# Single-residue edits in a nanobody directed at an EthD domain

The starting design was a 113-residue nanobody (VHH) that could not be placed reliably on its target, an EthD domain-containing protein from Verrucomicrobiota. All structures and binding effects described here were computed, not measured, and may be mistaken.

Target, possibly a single domain of the protein: MIKLVYCVHRKRGMSSDEFSTYWKEKHGPLVETCATALKAQRYVQSHLLESPLNEVARGGRGAAGAFDGITEIWWNSHEELVAAMQTPEGVSAHEKLIEDEARFCDLSRSSIFLTQEHTIFDCEEA

Starting nanobody: DVQLVESGGGLVQPGGSLRLSCAASESISGIIALAWYRQGPGEQRELVAVISDDGTPRYADSVKGRFTISRDNAKNMVYLLMSNLRPEDTAVYYCNRPFWRPWGQGTQVTVSS

Here is the predicted structure of the unmutated complex.
Amino acid sequence: MIKLVYCVHRKRGMSSDEFSTYWKEKHGPLVETCATALKAQRYVQSHLLESPLNEVARGGRGAAGAFDGITEIWWNSHEELVAAMQTPEGVSAHEKLIEDEARFCDLSRSSIFLTQEHTIFDCEEA
Amino acid sequence: DVQLVESGGGLVQPGGSLRLSCAASESISGIIALAWYRQGPGEQRELVAVISDDGTPRYADSVKGRFTISRDNAKNMVYLLMSNLRPEDTAVYYCNRPFWRPWGQGTQVTVSS
């Protein structure tokens, strides 16, 4: 399987509560309606957790600030992802999602890229 | 950047045929998908046909059996052959790569009796 990772910053002028609500309650259901056309197998939103531990994790390392959230979407293969981009319904689904993202995401500060997972351990199944 | 310029639109009677052309400024042979879209009066832009890098065409249900998309990689051209045209096919037609910006000016197709 392959996974698209979208590290997102919220649109300027939008509060974190407004961003999280729109993303979960408007954008999320839109992605779900598109899942078949996208050939997507799994979709997960990770919303920034308000915690002093964020600064603990970042500060000692000198790391950049957190994103407002992370989207992860899985496909069975790279070929399945490409195939979805070569059908009218798949292209239309992607375009609807891109248009909706512009309503709550700051694309110039966001990063989008493909990854391949390598599981190093799973505590519960070990 | 690949620029795509549409042409070949015009006024046609119902049942008529028209061929749209899309000229690319650079090679299209490596582009995984090229598409035709249309936007009717007061409507949102909709995809009508897609052609993959291997030449496999796909169509929206509204145009299946009436429209034919093709690509000529040697000439850097994409075509849309429209047959049995109907008044509801009246729109500005655009050629683009999926998700790509900006849009061209498009080419107007008007189907009227």

Residues are numbered sequentially along each chain, not by an antibody convention. Each step made one edit to the incumbent, the best design up to that point, and was compared with it.

## The CDR1 and CDR2 loops

Step 1 was I32→W, which put a large aromatic ring in place of a CDR1 isoleucine with no assignable contacts. The edit was predicted to weaken binding. The variant also lacked a dependable position on the target, leaving the loss without a structural explanation.

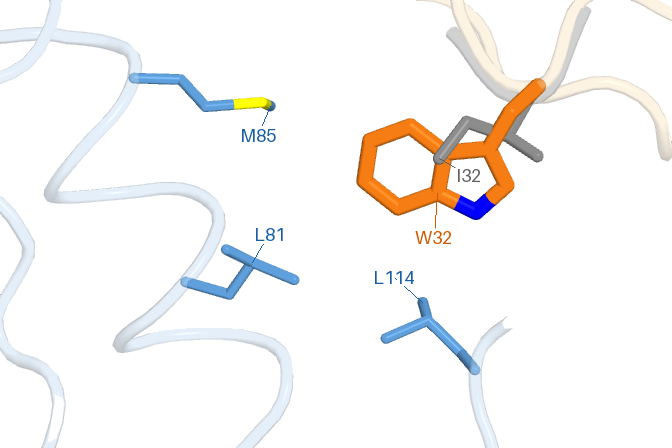
I32→W near target L81, M85 and L114, with the old binder laid onto the new pose and the old side chain in gray, the new one in orange and target residues in blue. These views use one predicted model apiece and draw its polar contacts as dashes; the text follows the consensus of the predictions, so the two can differ.

Step 2, S52→H, exchanged a small CDR2 hydroxyl group, whose partners were unknown, for an imidazole ring. The predicted effect was negative. The binding mode remained unresolved, and the histidine could not be tied to any contact.

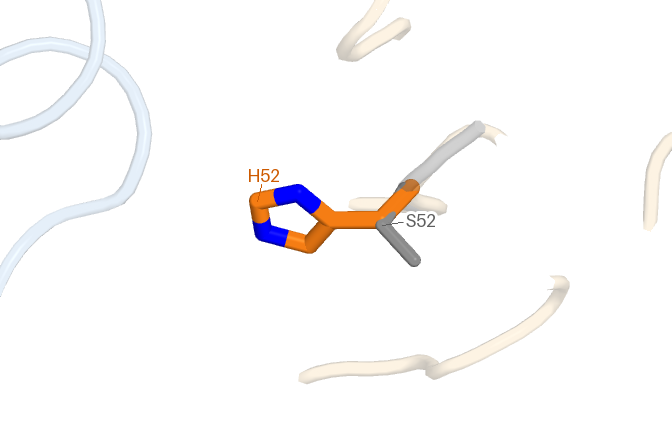
S52→H, with the old binder laid onto the new pose and no target residue close enough to be drawn.

In step 3, R58→P replaced a long, charged CDR2 side chain, likewise without established contacts. The variant was a poorer predicted binder. Proline removes a charge and restricts the backbone, but with neither design securely docked, it was unclear whether either change mattered.

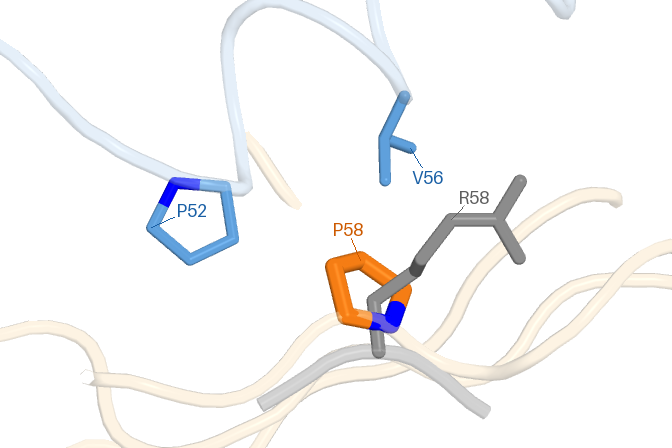
R58→P near target P52 and V56, with the old binder laid onto the new pose.

Step 4, D53→S, removed a negative charge from CDR2, where the aspartate had no known partner. The modelled interaction got weaker, and no trustworthy placement emerged to show why. The starting design remained the incumbent.

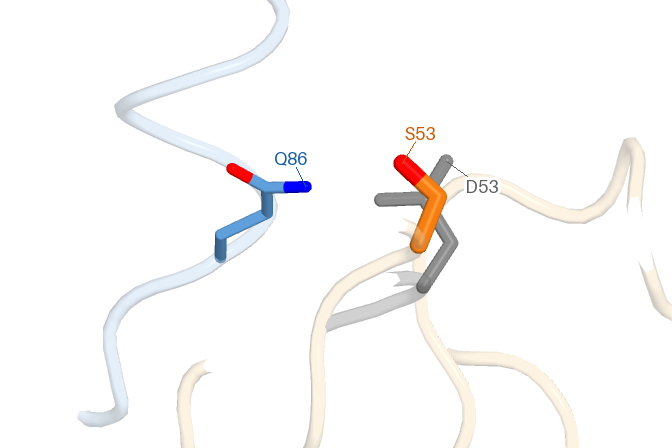
D53→S, shown with target Q86.

## CDR3 position 98

Step 5 was P98→V, at a CDR3 proline whose contacts were also undefined. The edit was predicted to strengthen binding, and the variant became the incumbent. The nanobody now adopted a credible pose, with its V98 resting against V91 in a target helix. Valine probably supplied a suitable nonpolar surface for this partner, and releasing the backbone from the proline ring may also have helped the loop settle.

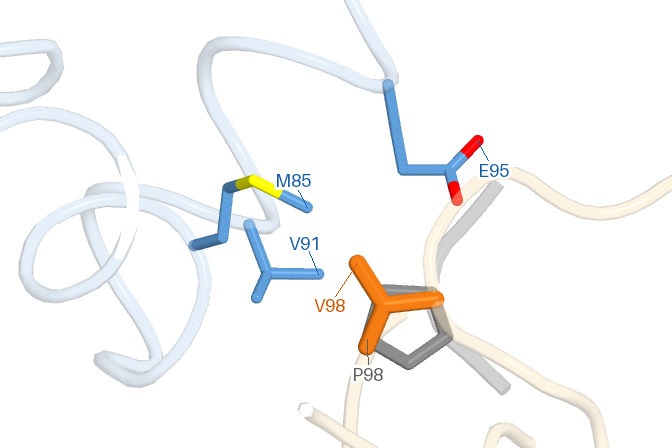
P98→V, shown with target M85, V91 and E95.

## Side chains across the three loops

Step 6 applied I32→W to the new incumbent, in which the isoleucine lay against target V82 and M85 and made a backbone hydrogen bond to target Q86. The predicted effect was strongly negative, and the pose was no longer reliable. Tryptophan had now been unfavorable in both backgrounds. Its rigid ring may have been too bulky to sit on this patch while leaving the backbone within hydrogen-bonding distance.

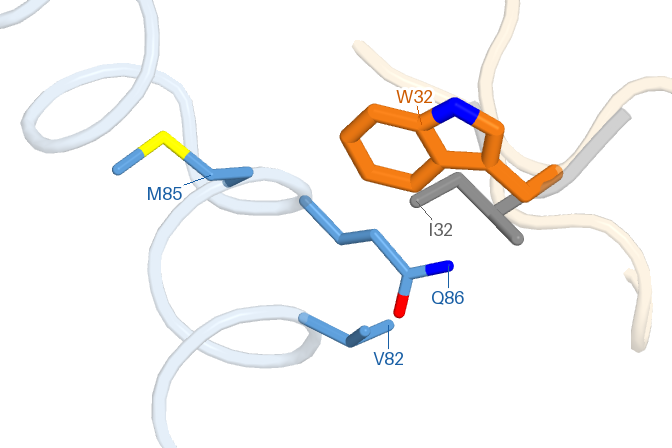
I32→W, shown with target V82, M85 and Q86.

Step 7, I32→M, placed a flexible, unbranched side chain at the same contact with target V82, M85 and Q86. This was a much poorer predicted binder, with no dependable docking. Since methionine is nonpolar and close to isoleucine in volume, the site appeared to favor a compact, branched shape rather than hydrophobicity alone.

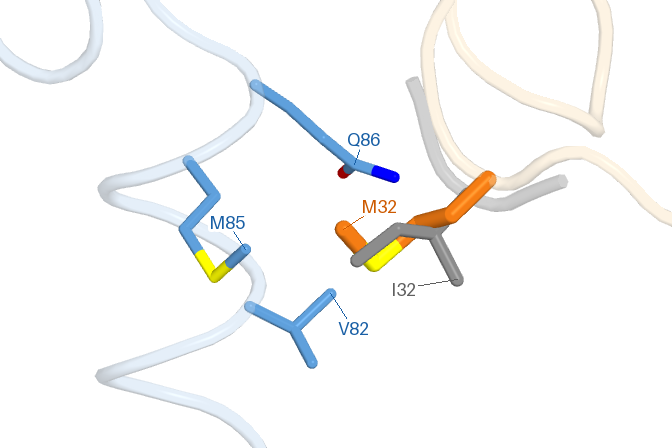
I32→M, shown with target V82, M85 and Q86.

In step 8, V50→I added one carbon to a CDR2 valine that touched target Q86, T87 and P88, around a short turn between helices. The modelled interaction got weaker, and the variant's placement became uncertain. That such a conservative edit carried a cost suggested little spare room against the turn.

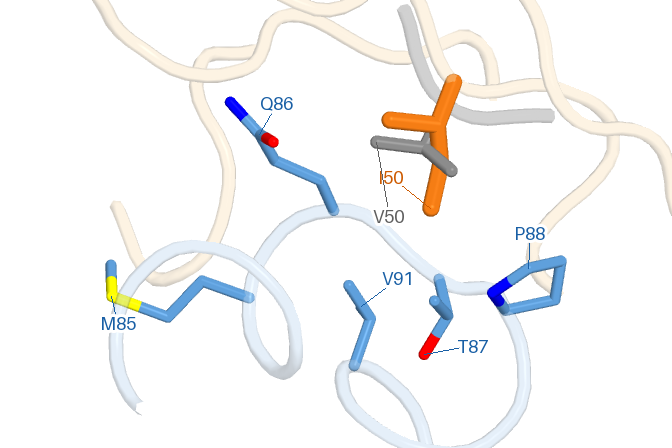
V50→I, shown with target M85, Q86, T87, P88 and V91.

Step 9, R58→N, shortened and neutralized the CDR2 arginine that lay along target T87 and P88. The edit was predicted to weaken binding greatly. No reliable contacts could be read for the asparagine, which was probably too short to cover the turn as the long arginine chain had.

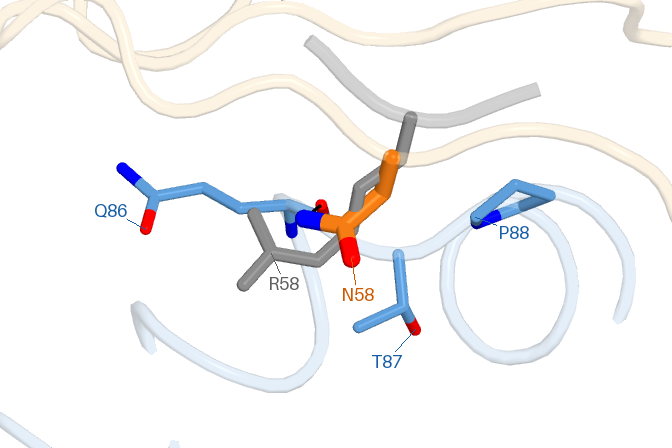
R58→N, shown with target Q86, T87 and P88.

Step 10, V98→N, introduced an amide where the nanobody's valine met target V91. The predicted effect was large and negative, and the defined pose was lost. Asparagine, like valine, is free of proline's ring constraint, so backbone freedom alone seemed insufficient. The nonpolar contact with target V91 was probably important as well.

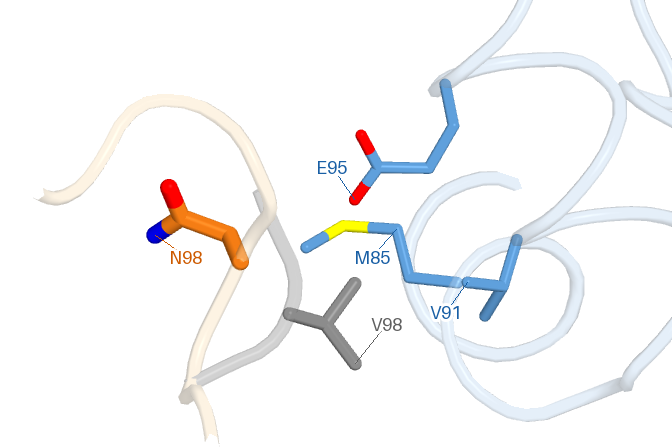
V98→N near target M85, V91 and E95, with the variant laid onto the earlier design's pose.

Step 11, R58→F, substituted an aromatic ring for the arginine touching target T87 and P88. The modelled interaction got much weaker, without a convincing binding mode. Aromatic rings often stack well on proline, but no such benefit appeared here. The position may have required arginine's combination of reach, flexibility and a charged, hydrogen-bonding tip, which proline, asparagine and phenylalanine all lack.

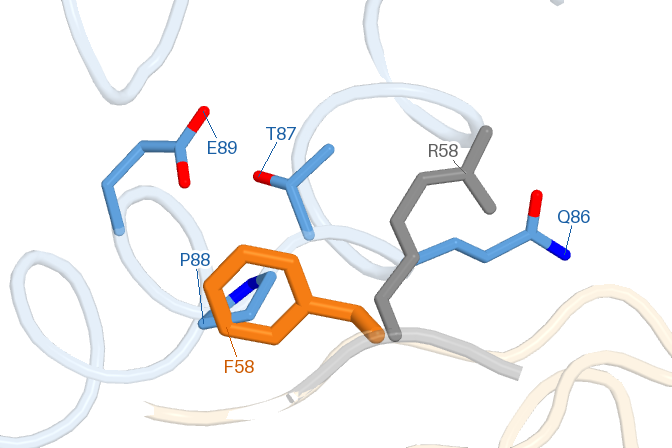
R58→F near target Q86, T87, P88 and E89, with the variant laid onto the earlier design's pose.

In step 12, R101→Y replaced the CDR3 arginine that formed a salt bridge with target E95. The variant was a far poorer predicted binder and could not be positioned reliably. Tyrosine can donate a hydrogen bond but offers no positive charge to a glutamate, so loss of the ion pair was the likely cause.

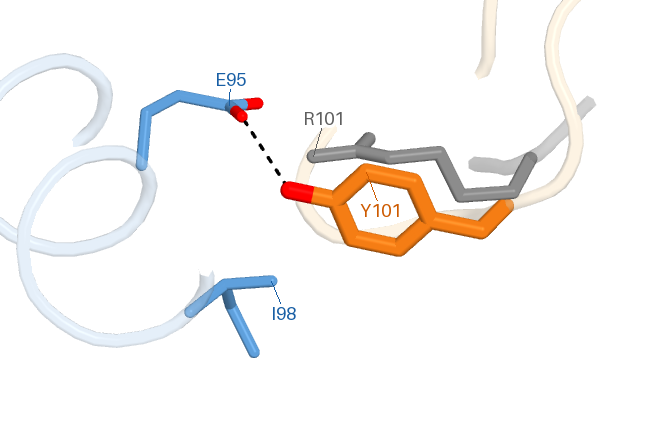
R101→Y, shown with target E95 and I98.

Step 13, V50→Y, put a large aromatic side chain in place of the valine facing target Q86, T87 and P88. The edit was predicted to weaken binding sharply, and the docking became ambiguous. The penalty exceeded that for isoleucine, consistent with a confined site where the cost rises with bulk. The design carrying only P98→V was still the incumbent.

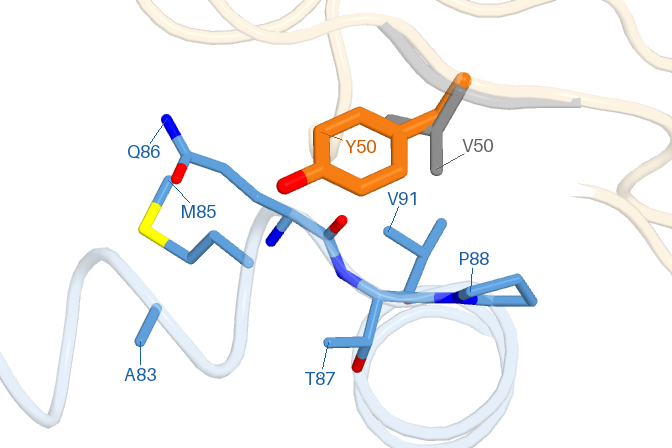
V50→Y near target A83, M85, Q86, T87, P88 and V91, with the variant laid onto the earlier design's pose.

## CDR3 position 99

Step 14, F99→A, cut back to a methyl group a CDR3 phenylalanine that contacted target M85, V91, H94 and I98. The predicted effect was strongly positive, and the variant became the incumbent, retaining V98. Nanobody A99 gave up the ring's packing and made a backbone hydrogen bond to target E95. Elsewhere, nanobody V98 gained contact with target M85 and nanobody R101 with target I98, while nanobody V50 left target P88 and reached target V91.

Other side chains thus reached much of the surface that the ring had touched. Despite its apparently favorable contacts, the phenylalanine may have acted as a wedge, keeping the rest of the loop from seating against the helix.

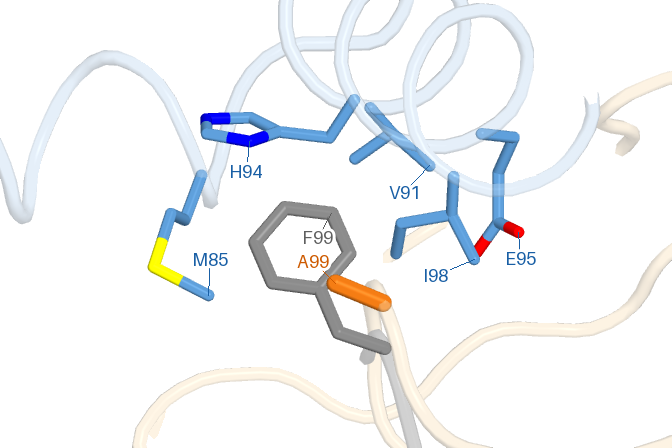
F99→A, shown with target M85, V91, H94, E95 and I98.

Step 15, A99→R, introduced a long, positive side chain at the alanine whose backbone bonded to target E95. The modelled interaction got far weaker, and no secure pose remained. The nearby acidic residue might have suited an arginine, but any attraction was apparently outweighed by the return of bulk.

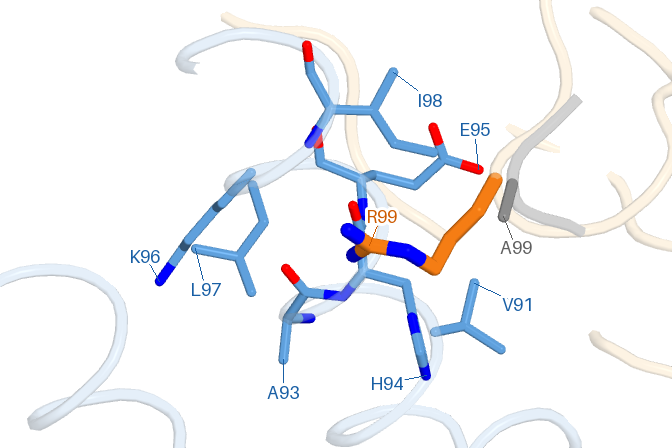
A99→R near target V91, A93, H94, E95, K96, L97 and I98, with the variant laid onto the earlier design's pose.

Step 16, A99→H, placed a polar ring at the same backbone contact with target E95. The edit was predicted to weaken binding substantially, and it also left the complex poorly defined. Phenylalanine, arginine and histidine differ in charge and polarity, yet all fared much worse than alanine, which pointed to size as their shared problem.

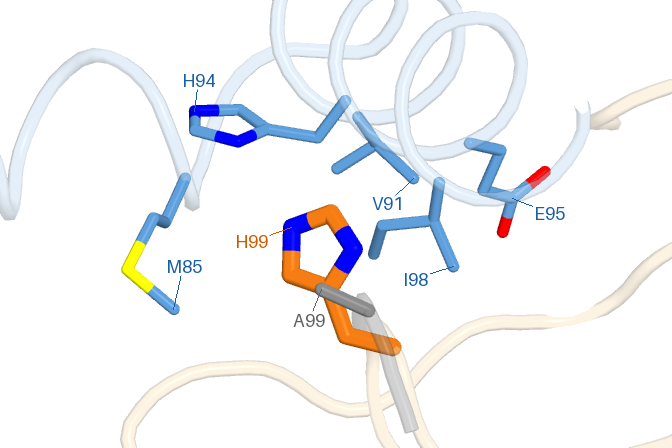
A99→H, shown with target M85, V91, H94, E95 and I98.

## The assembled interface

The best design overall was P98→V/F99→A. It was a far better predicted binder than the starting design, although its modelled interface was only moderately certain.

Final nanobody: DVQLVESGGGLVQPGGSLRLSCAASESISGIIALAWYRQGPGEQRELVAVISDDGTPRYADSVKGRFTISRDNAKNMVYLLMSNLRPEDTAVYYCNRVAWRPWGQGTQVTVSS

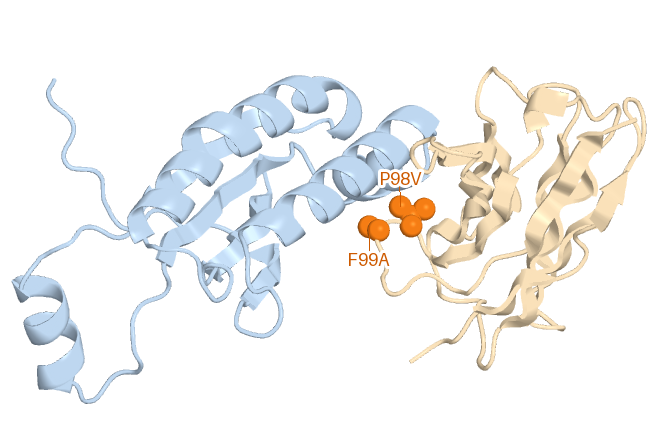
The whole final complex, with the target in pale blue, the nanobody in pale orange and the side chains that differ from the start as orange spheres.

The site ran from target V82 to E99, across two helical segments and the turn at T87. Beyond the contacts already described, nanobody S52 touched target Q86, R58 hydrogen-bonded to that residue's backbone, and R101 formed a further salt bridge with target E99. The nanobody's framework also took part: L47 lay against target P88 and V91, Y37 touched V91 and hydrogen-bonded to E95, and W103 rested on E95. These framework residues were never edited, so their importance was not tested.

For the target's nonpolar patch of V82, M85 and V91, the predictions favored compact, branched hydrophobic side chains: isoleucine at nanobody position 32 and valine at 98. Around target Q86, T87 and P88, they favored nothing larger than valine at nanobody position 50, with arginine at 58. For the acidic pair of target E95 and E99, they favored a positive partner, arginine at nanobody position 101, alongside a small residue at 99 that apparently let the backbone approach E95. Alanine was the only small residue tried there.

The predictions argued against extra bulk at nanobody positions 32, 50 and 99, methionine at 32, proline or asparagine at 98, and replacement of either interface arginine. Overall, they favored close-fitting side chains supported by charge pairing and backbone hydrogen bonds, even at the cost of a large aromatic residue that seemed well packed.